Student: How does a binder cover a patch of greasy methionines while also satisfying the acidic and basic side chains around it? That is the problem at this site on the sulfurtransferase complex subunit TusB, from Salinimonas.

The target sequence is: MLISISNTTLSDDRLCMLRSMQNASVVLMGDGVYLCERLNDMGVDVMVYQPDAQTRGVDTSKYRTLNAASLVNLSDNHKTWVSW

The starting nanobody is: QVQLVESGGGLVQAGGSLRLSCAASGRTESIALMGWFRQAPGKEREFVAVVPWREGTADYAHSVKGRFTISRDNAKNTVYLQMNSLKPEDTAVYYCAVFEKVSYYGYSEYWGQGTQVTVSS

In silico complex, binder last:
């Protein structure tokens, strides 16, 4: 499944779930881009929507990034998109 | 609000099986994910299994993959956890959980009261 995260207010149980899931693709967008270091440090593999990171001054050199076209391609390859 | 009712827990010998049920009611149209967590005494609550609401592929914690199967009955707004090859380490209170999409009030998670599963050796 595809999980998009657009804000910084994730509960501990959601974080536990992200750490334990094996078949989730996690995309950070909006204010969620600020979570990239925290999630990476917890072992959660993330992709970052580059336009939102750029406008927020977030350094994405260590992460996989997406533009609008690659985000659309990613969404087409998943039956389920969950917005968090 | 979403209300959750778990059932199906109990005492079982190691190697045995149990099936847990969780029925959701109330405002179910906003549900994104439904699943199971468990908590053993003195430990933090841990993830067990999750399935997307209505359709999609389930996901499992590594410790239960291959032994546990989550499924859903969309007509009854119910998820099931089939637990096979049970081990004493699976002993815990099992909680049904619902995770809503981003809600009017921030994030929303709803939890059942829990059902005890005890696996004896």
């Amino acid at each position: 499944m595809l999980i998009s995260i657009s804000n910084t207010t994730l509960s501990d149980d959601r974080l536990c779930m992200l750490r334990s899931m094996q078949n989730a693709s996690v995309v950070l967008m909006g204010d969620g881009v600020y979570l990239c270091e925290r999630l990476n440090d917890m072992g959660v593999d993330v992709m970052v929507y580059q336009p939102d990171a750029q406008t927020r001054g977030v350094d994405t050199s260590k992460y996989r990034t997406l533009n609008a076209a690659s985000l659309v391609n990613l969404s087409d390859n998943h039956k389920t998109w969950v917005s968090w | 609000q979403v209300q959750l009712v778990e059932s199906g827990g109990g005492l079982v010998q190691a190697g045995g099986s149990l099936r847990l049920s969780c029925a959701a009611s109330g405002r179910t149209e906003s549900i994104a994910l439904m699943g199971w967590f468990r908590q053993a005494p003195g430990k933090e609550r841990e993830f067990v299994a999750v399935v997307p609401w209505r359709e999609g592929t389930a996901d499992y914690a590594h410790s239960v993959k291959g032994r546990f199967t989550i499924s859903r009955d969309n007509a009854k707004n119910t998820v099931y956890l089939q637990m096979n090859s049970l081990k004493p380490e699976d002993t815990a209170v099992y909680y049904c959980a619902v995770f809503e999409k981003v809600s009017y009030y921030g994030y929303s998670e709803y939890w059942g009261q829990g059902t005890q599963v005890t696996v004896s050796s």

Tutor: Every structure and binding outcome here is a computed prediction, with no measurement behind it. Numbering runs sequentially along each chain, without an antibody scheme. Each variant is made from, and compared with, the incumbent, our best design so far.

Student: Would you expect E109R to destabilise the complex?

Tutor: Yes, it is predicted to do so severely. E109, in the binder's CDR3 loop, forms a salt bridge with target R14 and a hydrogen bond with S11, though it lies near acidic D13. The variant has no reliable pose, plausibly because arginine turns attraction to R14 into repulsion.

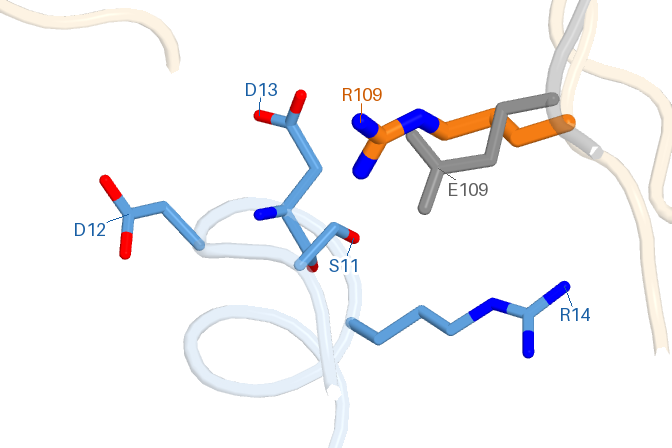
E109R is overlaid on the earlier pose, with the old side chain gray, the new one orange, and target S11, D12, D13 and R14 blue. These views use one predicted model apiece and draw its polar contacts as dashes; the text counts only contacts that most of the models share.

Student: How would Y107F/E109N change the interaction?

Tutor: It would likely weaken it greatly. In CDR3, Y107 only grazes target T9 and R14, so I suspect the lost charge at 109. The variant cannot be placed with confidence, however, and the two mutations are not separated.

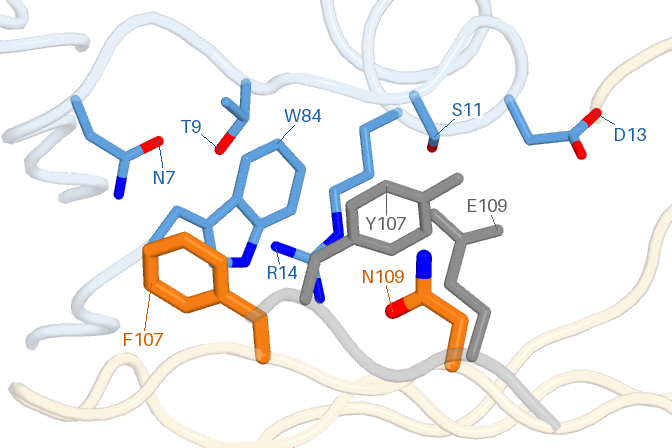
Y107F/E109N is overlaid on the earlier pose near target T9, S11, D13 and R14.

Student: Does V102S/Y107I raise, lower or preserve binding?

Tutor: It roughly preserves predicted binding. In CDR3, S102 keeps valine's contact with target W84 and adds hydrogen bonds to the backbone of S83 and W84, while I107 rests against R14 and W84. The extra contacts bring no evident gain, so the starting design stays.

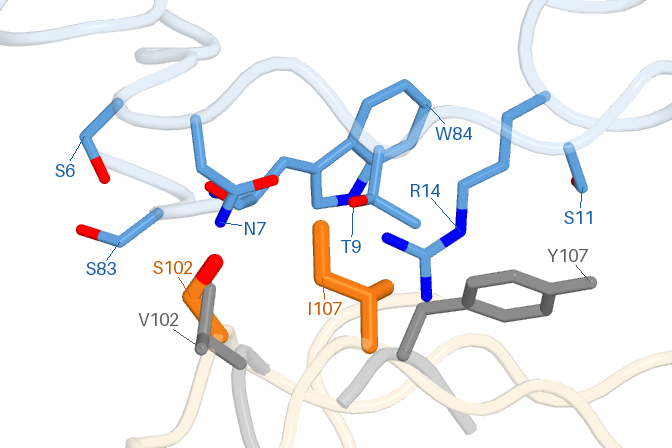
V102S/Y107I is shown with target R14, S83 and W84.

Student: Does R54I/Y107T loosen the binder's hold?

Tutor: No, the modelled hold is firmer, and this becomes the incumbent. In CDR2, R54 has no stable partner, whereas I54 brushes target K79 and T80. T107 gives up tyrosine's faint contacts, and the binder shifts, bringing its F47 onto target C16 and V50 onto M21. Removing a positive charge near K79 may help, but neither mutation can be credited alone.

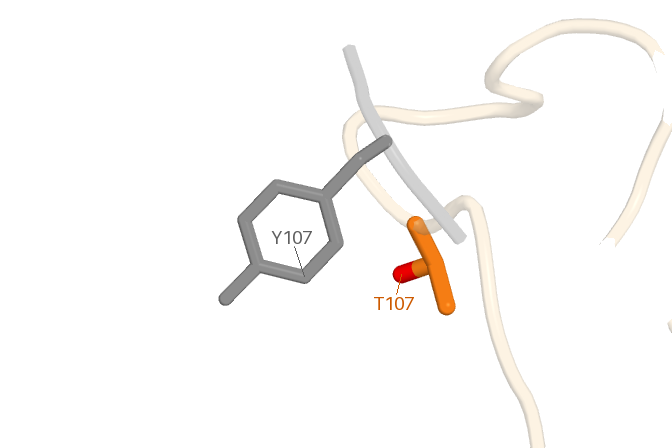
Y107T is shown with the old binder overlaid on the new pose and no target residue close enough to draw.

Student: How does G106Y/E109D look for binding?

Tutor: Poor, with a large predicted loss. Neither glycine nor tyrosine at CDR3 position 106 engages the target steadily, and D109 keeps the salt bridge to target R14. These contacts do not explain the drop.

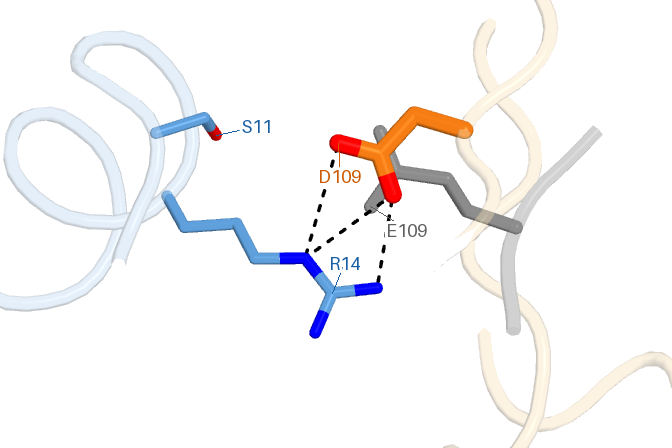
E109D is shown with target S11 and R14.

Student: Would you expect P52D/E109D to destabilise the complex?

Tutor: No, it is likely stabilised, and both mutations carry forward. In CDR2, P52 only skims target M1 and T80, while D52 lies against both and hydrogen-bonds to T80. The shorter acid at 109 still reaches target R14 and no longer sits near D13. Either could help, and E109D is evidently tolerable in this pairing.

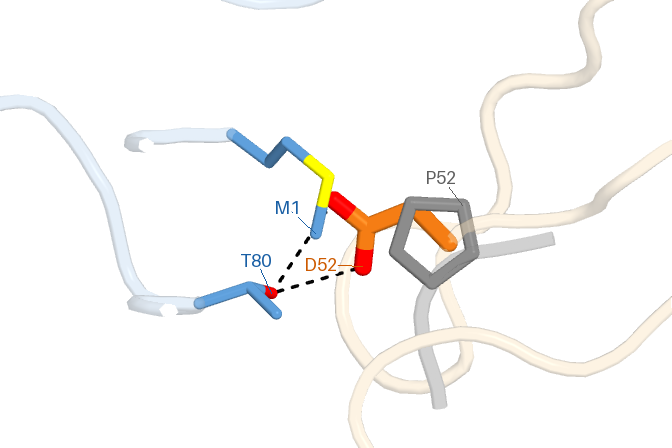
P52D is shown with target M1 and T80.

Student: How would L33I/D109G change the interaction?

Tutor: It is predicted to weaken it sharply. In CDR1, I33 keeps leucine's contacts with target M1 and M17 but trades M21 for W84. G109 cannot form the salt bridge to R14, a probable cost given the other variants lacking this acid.

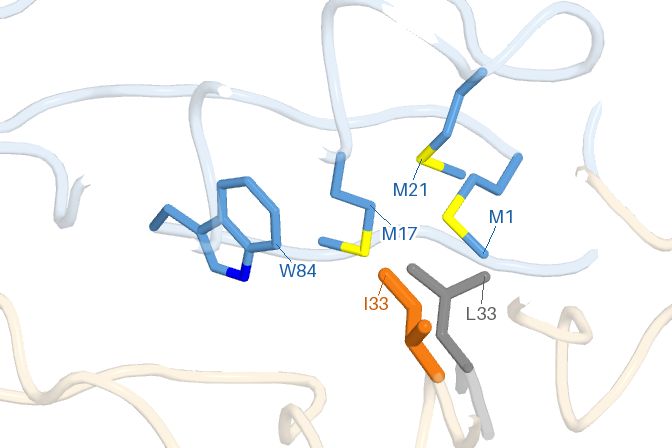
L33I is shown with target M1, M17, M21 and W84.

Student: Does L33A/V50E raise, lower or preserve binding?

Tutor: It lowers predicted binding drastically, leaving no trustworthy pose. Binder L33 covers target M1, M17 and M21, and V50 in CDR2 also meets M17. Shrinking one hydrophobic side chain and charging the other probably suits these methionines badly.

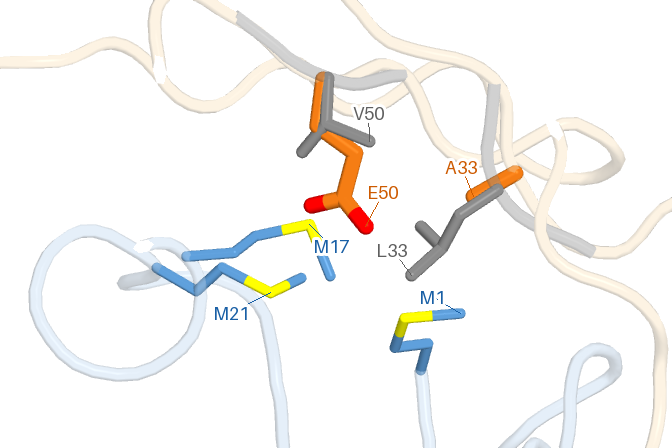
L33A/V50E is overlaid on the earlier pose beside target M1, M17 and M21.

Student: Does D52N/E55D reduce the hold?

Tutor: Yes, the computed hold is reduced. N52 still touches target M1 and hydrogen-bonds to T80, but loses its packing against T80. Nearby in CDR2, D55 stays against target K79 and exchanges glutamate's hydrogen bond to that backbone for one to T80. Even these conservative mutations may worsen the fit.

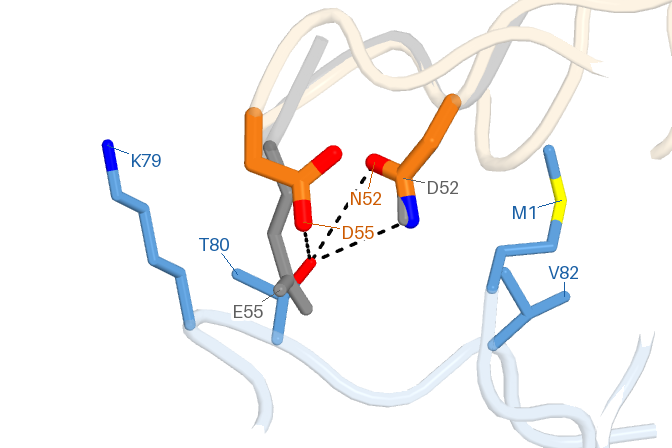
D52N/E55D is shown near target M1, K79 and T80, with the old binder overlaid on the new pose.

Student: How does E55Y/T107Y look?

Tutor: Very poor, as predicted binding falls steeply. Y55 lies on target K79 and T80 without the hydrogen bond to K79's backbone. T107, which in the incumbent hydrogen-bonds to target R14 and S83, gives way to a tyrosine bonding to the backbone of T9, L10 and S11. The binder shifts and its L33 leaves M17 and M21, which may outweigh the new bonds.

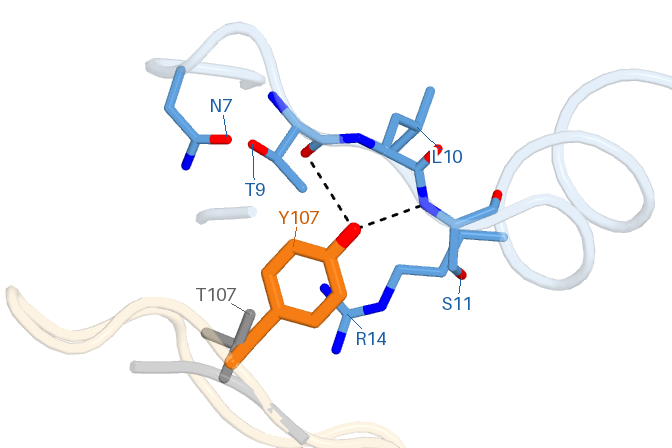
T107Y is shown near target T9, L10, S11 and R14, with the old binder overlaid on the new pose.

Student: Would you expect D52Y to destabilise the complex?

Tutor: No, the complex is likely stabilised, making this the incumbent. Y52 gives up target T80, keeps M1, and reaches M21, N23 and A24, with a hydrogen bond to N23's backbone. This mutation stands alone and earns the credit, presumably because tyrosine offers both a broad ring and a polar tip. Binder E55 now supplies the hydrogen bond to T80.

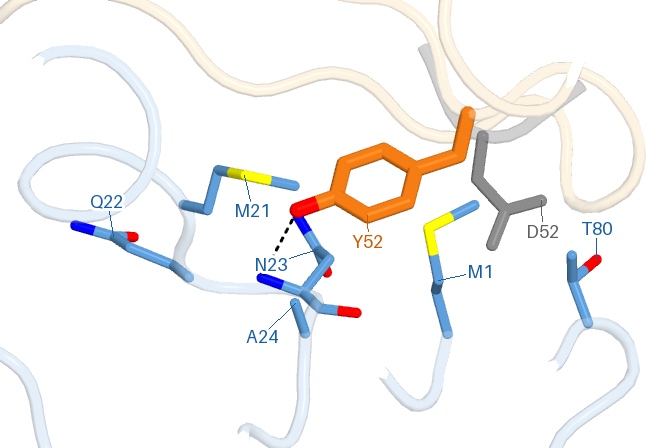
D52Y is shown with target M1, M21, N23, A24 and T80.

Student: How would E55V/S103R change the interaction?

Tutor: It would likely weaken it greatly. V55 keeps target K79 but loses M1 and the bond to T80. In CDR3, S103 hydrogen-bonds to target R14 and the backbone of S83, whereas R103 finds no lasting partner. Both losses could matter.

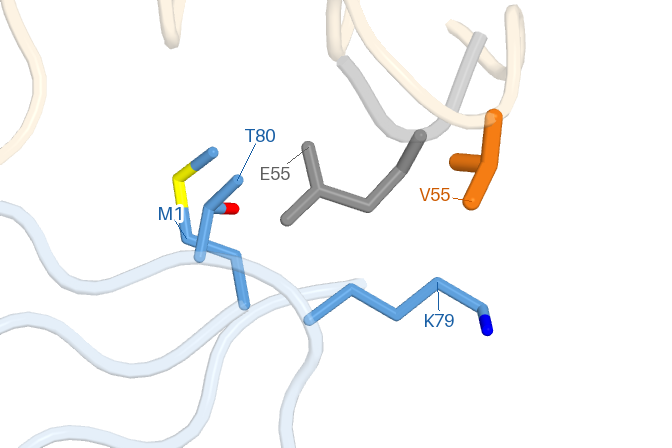
E55V is shown with target M1, K79 and T80.

Student: Does Y52H/S103D raise, lower or preserve binding?

Tutor: It lowers computed binding by a large margin. The pose moves, H52 meets only target T80 instead of tyrosine's wider patch, and D103 loses serine's hydrogen bonds. Putting an acid near target R14 does not guarantee a salt bridge.

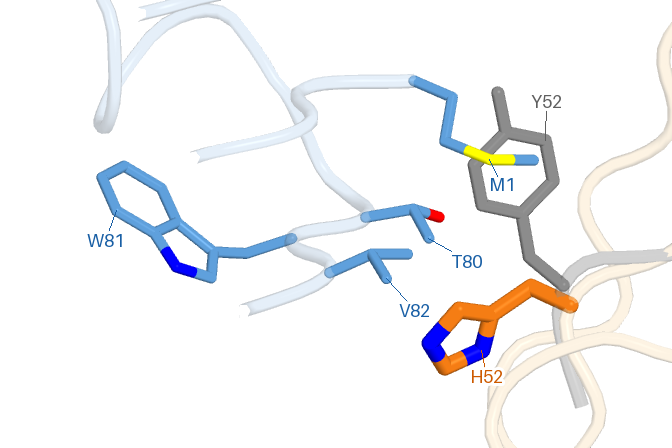
Y52H is shown near target M1, T80, W81 and V82, with the old binder overlaid on the new pose.

Student: Does V102R loosen the hold?

Tutor: No, the predicted hold is about the same, and the incumbent stays. Valine and arginine both just graze target S83, which probably explains the tolerance.

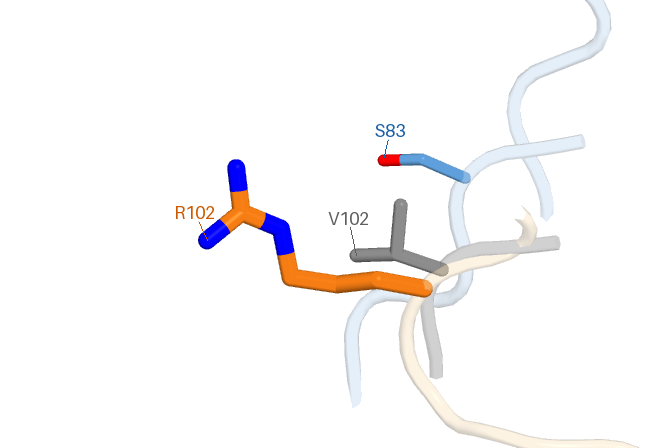
V102R is shown with target S83.

Student: How does Y52A/Y105G look for binding?

Tutor: Poor, since modelled binding deteriorates. A52 retains only a light touch on target M1. In CDR3, Y105 rests on target N7, while G105 merely brushes S83. Losing either ring could be responsible.

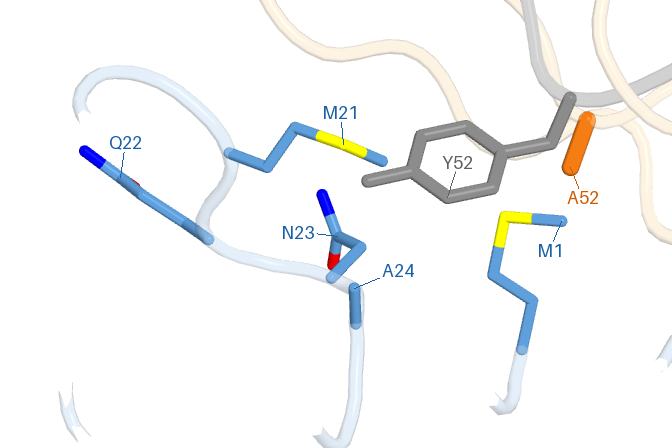
Y52A is shown with target M1, M21, N23 and A24.

Student: Would you expect D59H/G106E to destabilise the complex?

Tutor: Yes, it is likely much less stable, and no dependable pose emerges. In CDR2, D59 lies against target M21 and Q22 and hydrogen-bonds to Q22 and N23, while G106 hardly meets R14. Histidine may break that network, though a cost from replacing the flexible glycine is also possible.

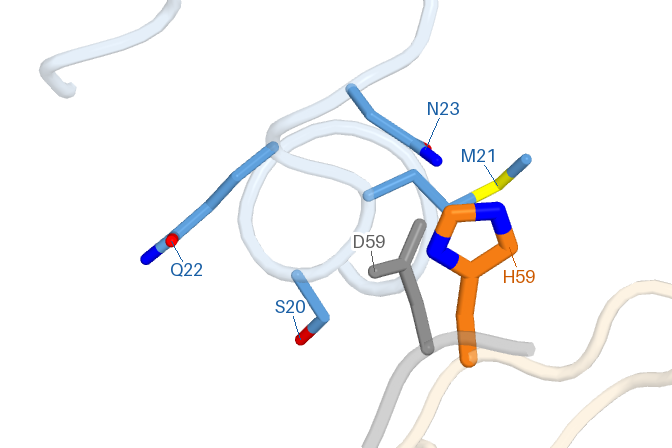
D59H is overlaid on the earlier pose beside target S20, M21, Q22 and N23.

Student: How would Y52S/Y105F change the interaction?

Tutor: It is expected to weaken it severely. S52 touches target T80 instead of the patch around M21 and N23, and F105 loses N7. This fits a preference for tyrosine at 52, though the mutation at 105 may contribute.

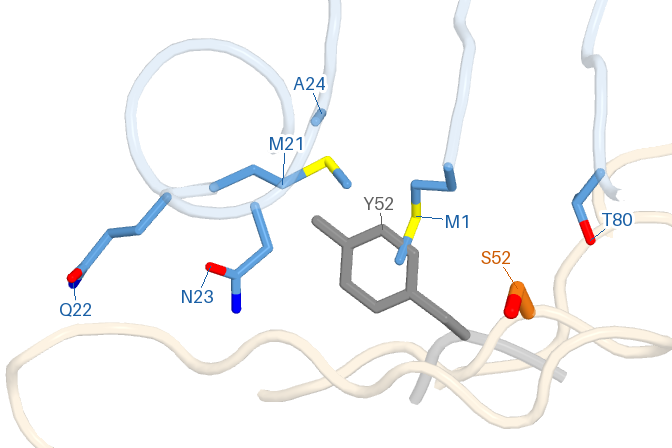
Y52S is shown with target M1, M21, N23, A24 and T80.

Student: Which design is best overall?

Tutor: The one carrying P52Y/R54I/Y107T/E109D, which is predicted to bind far better than the start, with a confidently modelled interface.

Its sequence is: QVQLVESGGGLVQAGGSLRLSCAASGRTESIALMGWFRQAPGKEREFVAVVYWIEGTADYAHSVKGRFTISRDNAKNTVYLQMNSLKPEDTAVYYCAVFEKVSYYGTSDYWGQGTQVTVSS

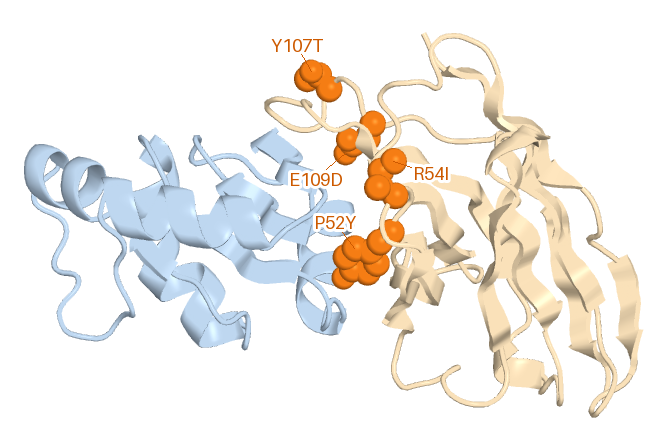
The final complex is shown with the target pale blue, the binder pale orange, and side chains that differ from the start as orange spheres.

Student: What does this target want from a binder?

Tutor: The predictions favor hydrophobic cover for target M1, M17 and M21, supplied by binder L33, F37, F47, V50 and F99, plus a tyrosine at 52 that also bonds to N23's backbone. Around that core, they favor an acid at 109 facing target R14. They also support keeping D59 for target Q22 and N23, E55 for K79 and T80, and S103 for R14 and S83, though that evidence comes from paired mutations. Framework R45 pairs with target D13, but no variant tests it.

Position 102 looks tolerant, while I54 and T107 are favored as a pair. The predictions argue against neutralising or reversing the charge at 109, replacing Y52 with something smaller, or trimming and charging the side chains that cover the methionines.